Designing a minibinder against a phenylacetic acid degradation protein

The target is a phenylacetic acid degradation protein from Bacillaceae, possibly a single domain of it.

Target sequence: MSIDDLKKQLEQRNSFDRKIGVQINQFEEGNNVLELPVTPYLLNPINTVHGGVYAVLLDTVMGITARTFTDCSLVTVNLNINYLEPTQEGEKMVAKANIIRHGSSLVTAEGEVRDSTGKLLAKATGTFKIMN

Starting binder: SKVSYDVFAEMMTEQGQKALRLSGKSTPKAEAELKDKVSKVDKSLSDAEYAKTVTDVIEANFKKNGVSKGAIRIGKMMLKQVVDILKENNQ

Computed backbone of the complex, before any changes:
Amino acid sequence: MSIDDLKKQLEQRNSFDRKIGVQINQFEEGNNVLELPVTPYLLNPINTVHGGVYAVLLDTVMGITARTFTDCSLVTVNLNINYLEPTQEGEKMVAKANIIRHGSSLVTAEGEVRDSTGKLLAKATGTFKIMN
Amino acid sequence: SKVSYDVFAEMMTEQGQKALRLSGKSTPKAEAELKDKVSKVDKSLSDAEYAKTVTDVIEANFKKNGVSKGAIRIGKMMLKQVVDILKENNQ
Repeated sequence: MSIDDLKKQLEQRNSFDRKIGVQINQFEEGNNVLELPVTPYLLNPINTVHGGVYAVLLDTVMGITARTFTDCSLVTVNLNINYLEPTQEGEKMVAKANIIRHGSSLVTAEGEVRDSTGKLLAKATGTFKIMN
Repeated sequence: SKVSYDVFAEMMTEQGQKALRLSGKSTPKAEAELKDKVSKVDKSLSDAEYAKTVTDVIEANFKKNGVSKGAIRIGKMMLKQVVDILKENNQ
């Protein structure tokens, strides 16, 4: 197997997030930042970002942030999202998460999505199960 | 097709250096030392032992350079994806 073939297999492992265009810009313990440029692929028929895209961003940023506190696998139990403002093609969405509580079996997190100007687009809470 | 240890080591080095950069702790020296230490791992080891040893070498580099525990966990997840490709293709 060539290095290029290996890179191709590696890229395909997160194909959903990759196809949407999600990028990890930073990871620290409890402080991870994801970015997603708004492309036409992400738009609903009225040319605003599809609600499902916000859900992917928020689930991913909260899940990665929770994983900085445990070596265990995590699964999403629930995700509660408020969609606050629309956004449009040409903008960039920035997602961040905070851990509210890290228990022995559950992690509770909150997350938010902002545009490049800092405008709050969506706010969420989520619960994740630690798989022992 | 099988993954050679040369190809595996190259990809592990690239992922380790990427994890250093994302952690905010990368320097040219840290990245060069990571590459050098990986290149010196004994290639006569079994696939499982080689993969573990390369992973341990990279983790030691993260610790030496002050990468946080949480960032080390994410970096190790990035490395594990490469290890899983080795295991799946070399069975």

Every structure and effect described here comes from a structural model, so each is a likely prediction that no experiment has checked.

1. We begin with M11V, in the binder's first helix, and predicted binding is improved. The methionine lies against I3, L6, K7 and L10 of a target helix, while the valine reaches only L6. Fewer contacts hardly explain a gain, though a compact side chain may let the two helices settle together more easily. We carry V11 forward.

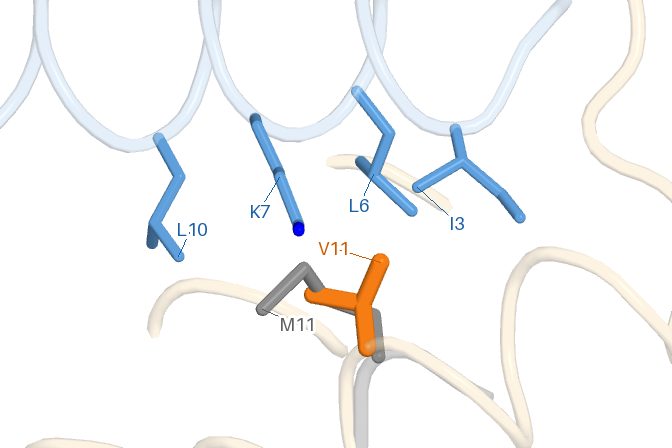
M11V beside target I3, L6, K7 and L10, with the old side chain in gray, the new one in orange and the target's residues in blue. Throughout, dashed lines are the polar contacts of just the one model drawn; the description keeps to bonds found in a majority of the models.

2. The next variant combines G24K, in a binder loop, with Q81D, in the fourth helix. Predicted binding is improved. G24 has no lasting contact, whereas the lysine rests on target Q26. At 81, the shorter aspartate gives up glutamine's packing on target L10 and its hydrogen bond to N14. Elsewhere, binder S23 gains contact with target F27, and binder D84 forms a salt bridge with target R13. These gains may outweigh the losses, but we cannot credit either substitution alone. Both stay.

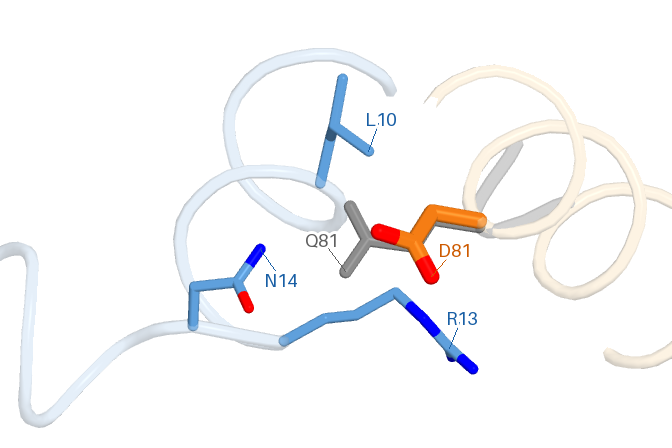
Q81D with target L10, R13 and N14.

3. With G70R, near the start of the binder's fourth helix, predicted binding is reduced. The glycine only grazes target E29 and T68. Arginine makes a salt bridge with E29 and lies against T68 and F69, which looks attractive. However, binder R73 loses its packing on target D71, and binder I74 loses target R67, so the new side chain may be accommodated at its neighbours' expense. G70 stays.

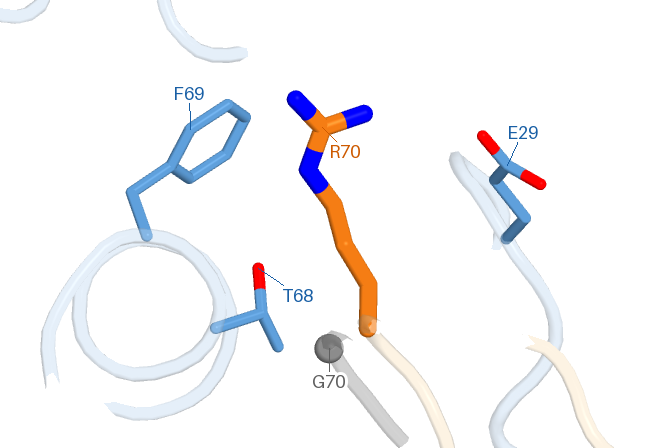
G70R with target E29, T68 and F69.

4. One position earlier in that helix, K69H leaves predicted binding essentially unchanged. Lysine and histidine both merely brush target E29. The lysine forms no salt bridge there, so there is probably little to lose by replacing it. The best design so far keeps K69.

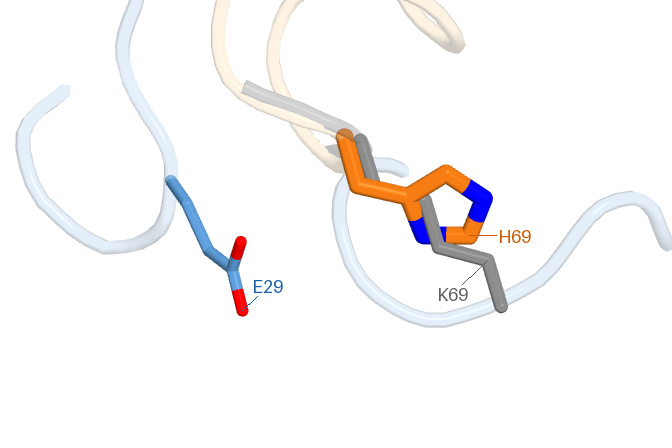
K69H next to target E29.

5. Now take R73L, also in the fourth helix: predicted binding is sharply reduced. The arginine forms a salt bridge with target D71, donates a hydrogen bond to the backbone of T68, and packs along F69, T70 and D71. Leucine retains only the T70 contact, and binder I74 loses target R67 too. A short hydrocarbon can supply neither the charge nor the hydrogen bond, which plausibly explains the size of the drop. We keep R73.

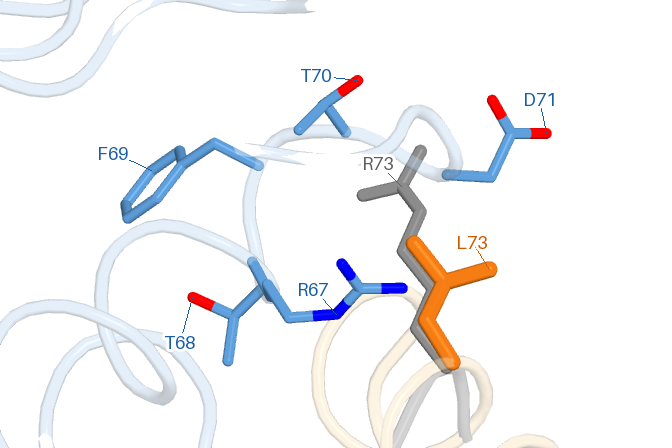
R73L with target R67, T68, F69, T70 and D71.

6. Pairing S23I, in the first helix, with R73K reduces predicted binding. Isoleucine sits on target F27, as the serine does. Lysine preserves the salt bridge with target D71 and touches T68 and T70, but lacks arginine's backbone hydrogen bond and its F69 contact. Binder A71 also loses target F27, and binder I74 loses R67. Charge alone may be an incomplete replacement for arginine's broad, hydrogen-bonding tip, although S23I could share the blame. Neither is kept.

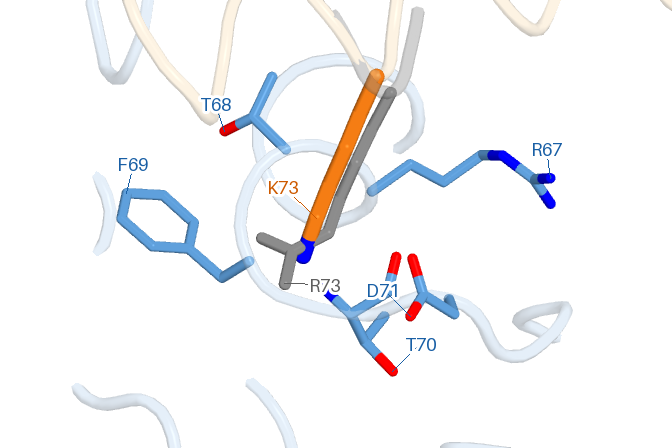
R73K with target R67, T68, F69, T70 and D71.

7. For S68K, in the binder loop leading into the fourth helix, predicted binding is reduced. The serine lies at the fringe of target E28 and E29. A lysine might be expected to pair with these acids, yet it only skims E29. Meanwhile binder R73 loses target F69, and binder I74 loses R67. The cost may be indirect, and we stay with serine.

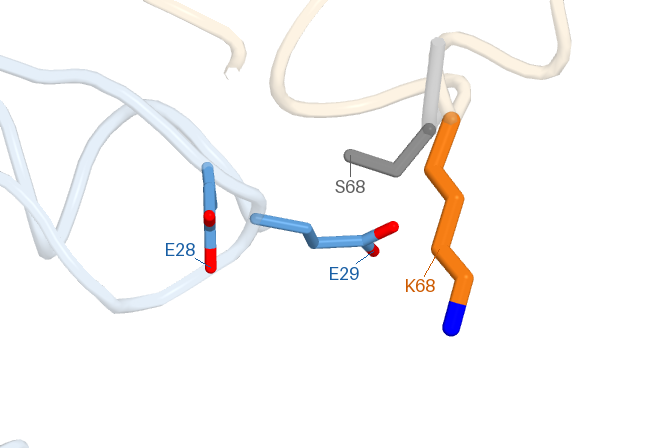
S68K near target E28 and E29.

8. Here A19G, in the first helix, is combined with G70R, and predicted binding is reduced. Alanine and glycine at 19 both have only slight contact with target F27. R70 now rests on target F69, without a salt bridge to E29. Binder R73 gains a hydrogen bond to the F69 backbone, but its packing on target D71 goes, as does that of binder I74 on R67. This resembles G70R alone, so we cannot tell whether the helix-loosening glycine adds a cost. Both are dropped.

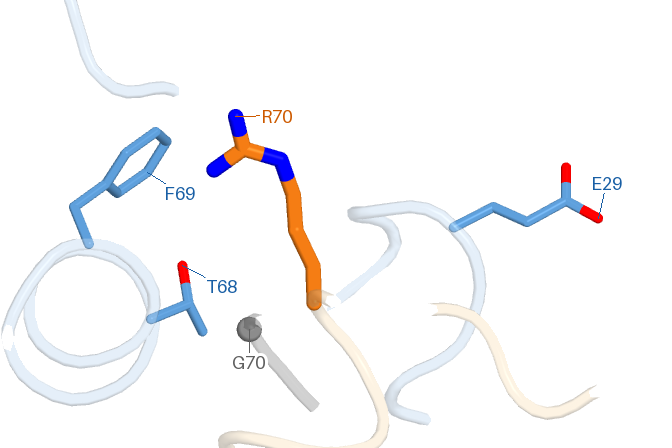
G70R, in the variant that also carries A19G, with target E29, T68 and F69.

9. Back in the first helix, V11T leaves predicted binding about the same. Threonine has nearly the shape of valine, with a hydroxyl replacing one methyl, and it rests on target L6 just as valine does. Binder V3 also picks up L6. Together with M11V, this suggests that compactness matters more here than a purely hydrophobic surface. V11 remains.

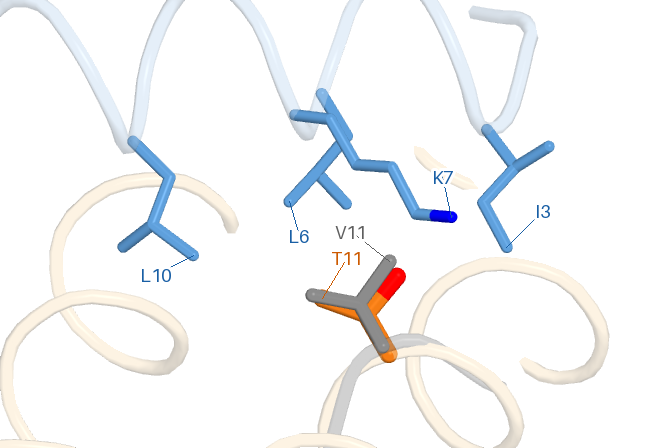
V11T with target I3, L6, K7 and L10.

10. When L22M in the first helix joins I74N in the fourth, predicted binding is greatly reduced. L22 covers target I24, N25, Q26 and F27, with a backbone-to-backbone hydrogen bond to F27; methionine keeps only the packing on I24 and F27. I74 nestles among target F27, I64, R67 and T68; asparagine keeps only F27 and adds a hydrogen bond to N32. The binder's S23 contact with target F27 and its D84 salt bridge with R13 also vanish. A polar amide probably suits this largely hydrophobic site poorly, but either substitution could contribute, and we take neither.

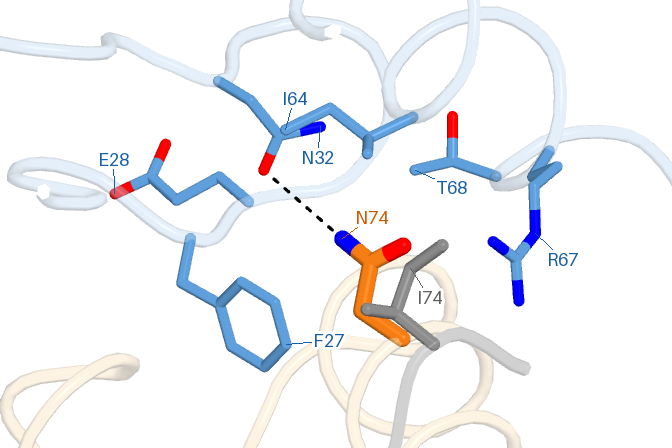
I74N with target F27, E28, N32, I64, R67 and T68.

11. Putting an aromatic ring on the fourth helix with G70Y reduces predicted binding. Where glycine makes almost no contact, tyrosine spreads over target F27, E28, E29, N32 and T68, and hydrogen bonds to N32. But binder S23 loses target F27, and binder R73 loses its packing on target T70 and D71. The rigid ring may be displacing useful contacts as it makes its own. The glycine is retained.

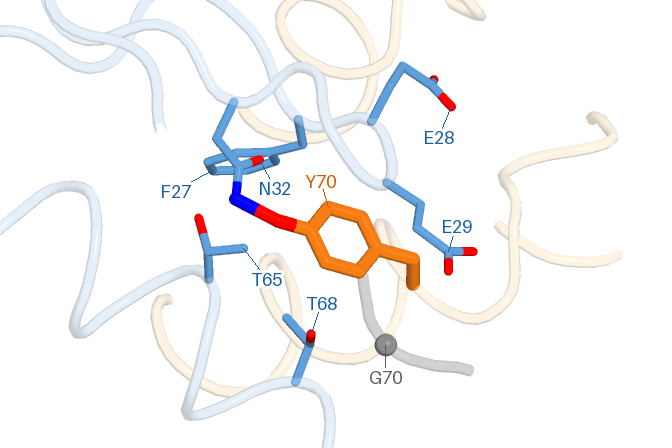
G70Y with target F27, E28, E29, N32, T65 and T68.

12. Next come two adjacent substitutions in that helix, G70E and A71N. Predicted binding is strongly reduced. The glutamate scarcely reaches target G30, trading one marginal contact for another. The asparagine keeps alanine's packing on target F27 and adds a hydrogen bond to its backbone, while binder S68 gains one to target E29. However, binder L22 comes away from target I24 and N25, and binder R73 no longer packs on D71. An acid may be unwelcome near target E28 and E29, or asparagine may be too large; this variant cannot separate the two. We discard the pair.

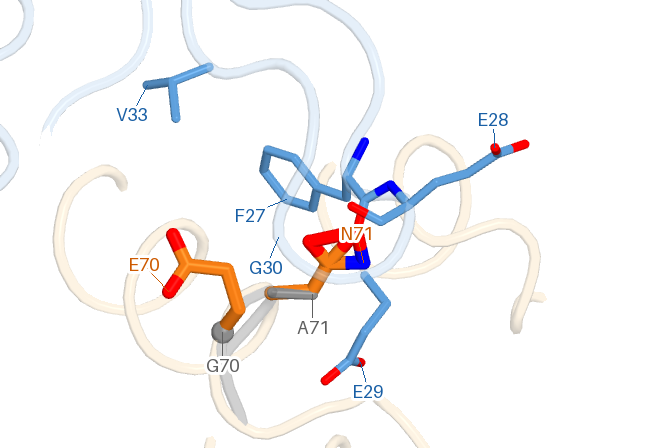
G70E and A71N with target F27, E28, E29, G30 and V33, the previous binder overlaid on the new pose.

13. With E10M in the first helix and G75S in the fourth, predicted binding is reduced. Methionine lies on target I3 as the glutamate does, and serine, like glycine, hardly meets target F27. The losses are elsewhere: binder V7 with target S2, binder S23 with target F27, and binder R73 with target F69. The contacts at the substituted positions do not explain the result, and the best design so far stands.

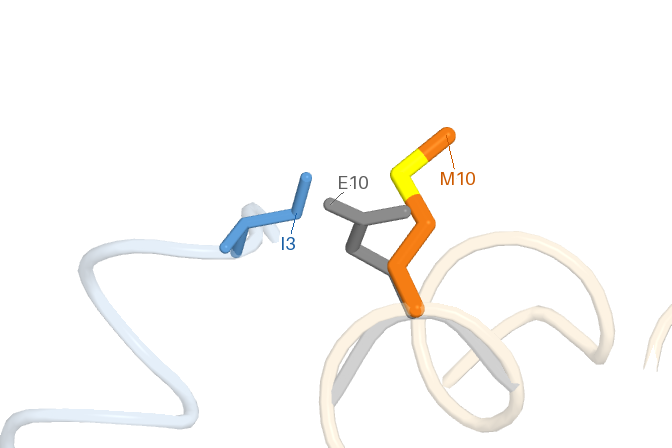
E10M against target I3.

14. Now G70R is paired with its neighbour A71S, and predicted binding is improved. In place of glycine's faint contacts, the arginine hydrogen bonds to the backbone of target E29 and G30, and also to N31 and T68, while packing on G30, T68 and F69. The serine preserves alanine's contact with target F27 and adds hydrogen bonds to the backbone of F27, E29 and G30. Around them, binder K24 gains target E28, binder S68 gains E29, and binder R73 bonds to the backbone of target T70. Some packing is lost: binder L22 on target N25, and binder R73 on target F69 and D71.

Since G70R alone reduces predicted binding, the serine evidently changes the picture, perhaps by holding the target loop where the arginine can engage its backbone. We have not seen A71S alone, so we cannot say whether it needs the arginine. Both go forward.

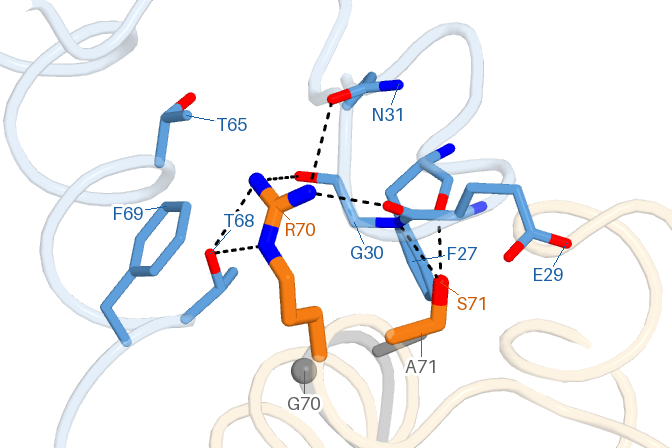
G70R and A71S with target F27, E29, G30, N31, T65, T68 and F69.

15. Further along the fourth helix, D81Y greatly reduces predicted binding. The aspartate sits at the margin of target L10, R13 and N14, and tyrosine, for all its size, only brushes L10 and R13. Farther away, binder R70 loses its hydrogen bonds to target G30 and N31, and binder R73 loses its bond to the T70 backbone. The bulky ring may shift the helix, and removing an acid near target R13 may also cost something. D81 stays.

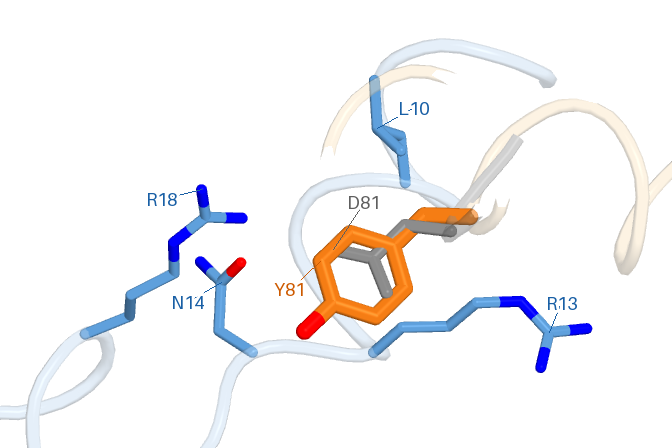
D81Y with target L10, R13, N14 and R18.

16. Combining S1Y, at the binder's N-terminus, with R70L leaves predicted binding much reduced. Tyrosine packs on target M1, which serine hardly reaches. Leucine loses all of arginine's hydrogen bonds and makes only glancing contact with target E28, N31 and N32. Binder L22 also loses target I24 and Q26, and binder S23 loses F27. Dismantling the polar network at 70 is the likelier cause, though the two substitutions are not tested separately. Neither is adopted.

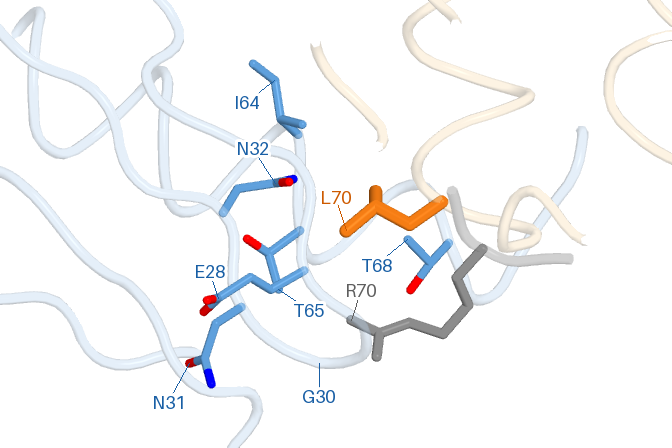
R70L with target E28, G30, N31, N32, I64, T65 and T68.

The best design overall is variant 14, carrying M11V, G24K, G70R, A71S and Q81D. Its predicted binding is greatly improved over the start, and its interface is modelled with confidence.

Final binder: SKVSYDVFAEVMTEQGQKALRLSKKSTPKAEAELKDKVSKVDKSLSDAEYAKTVTDVIEANFKKNGVSKRSIRIGKMMLKDVVDILKENNQ

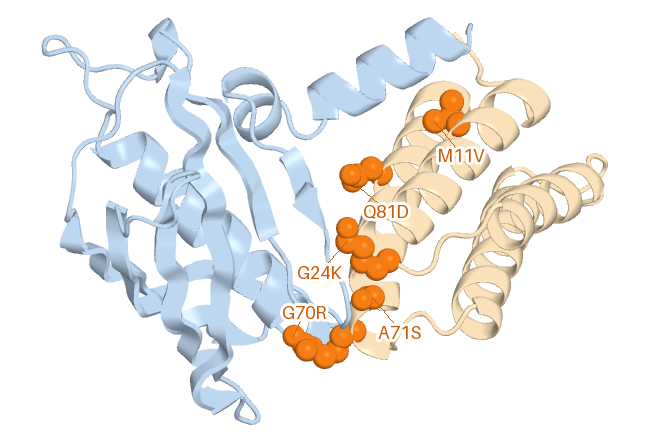
The final complex, with the target in pale blue, the binder in pale orange and the side chains that differ from the start as orange spheres.

So what does this target want? Along its N-terminal helix, the predictions favor a compact valine or threonine at binder position 11, while binder V7, V82 and I85 cover the hydrophobic face around target L6 and L10. Acids frame this patch in the model, with binder E14 pairing with target K7, and binder D84 and E88 with R13. Around target F27, the favored design keeps hydrophobic side chains at binder L22, I74 and M78, with K24 resting on target Q26 and E28.

At the target loop from F27 to N31, the predictions favor hydrogen bond donors that reach the backbone, namely binder R70 together with the small S71. They also favor arginine at binder 73, which both pairs with target D71 and bonds to the nearby backbone.

They disfavor leucine at binder 73, tyrosine at 70 or 81, lysine at 68, and arginine at 70 while 71 is still alanine. Glutamate or leucine at 70 and asparagine at 71 or 74 are also suspect, though each appears only alongside another substitution. Throughout, the predictions favor new contacts that leave the rest of the interface largely in place.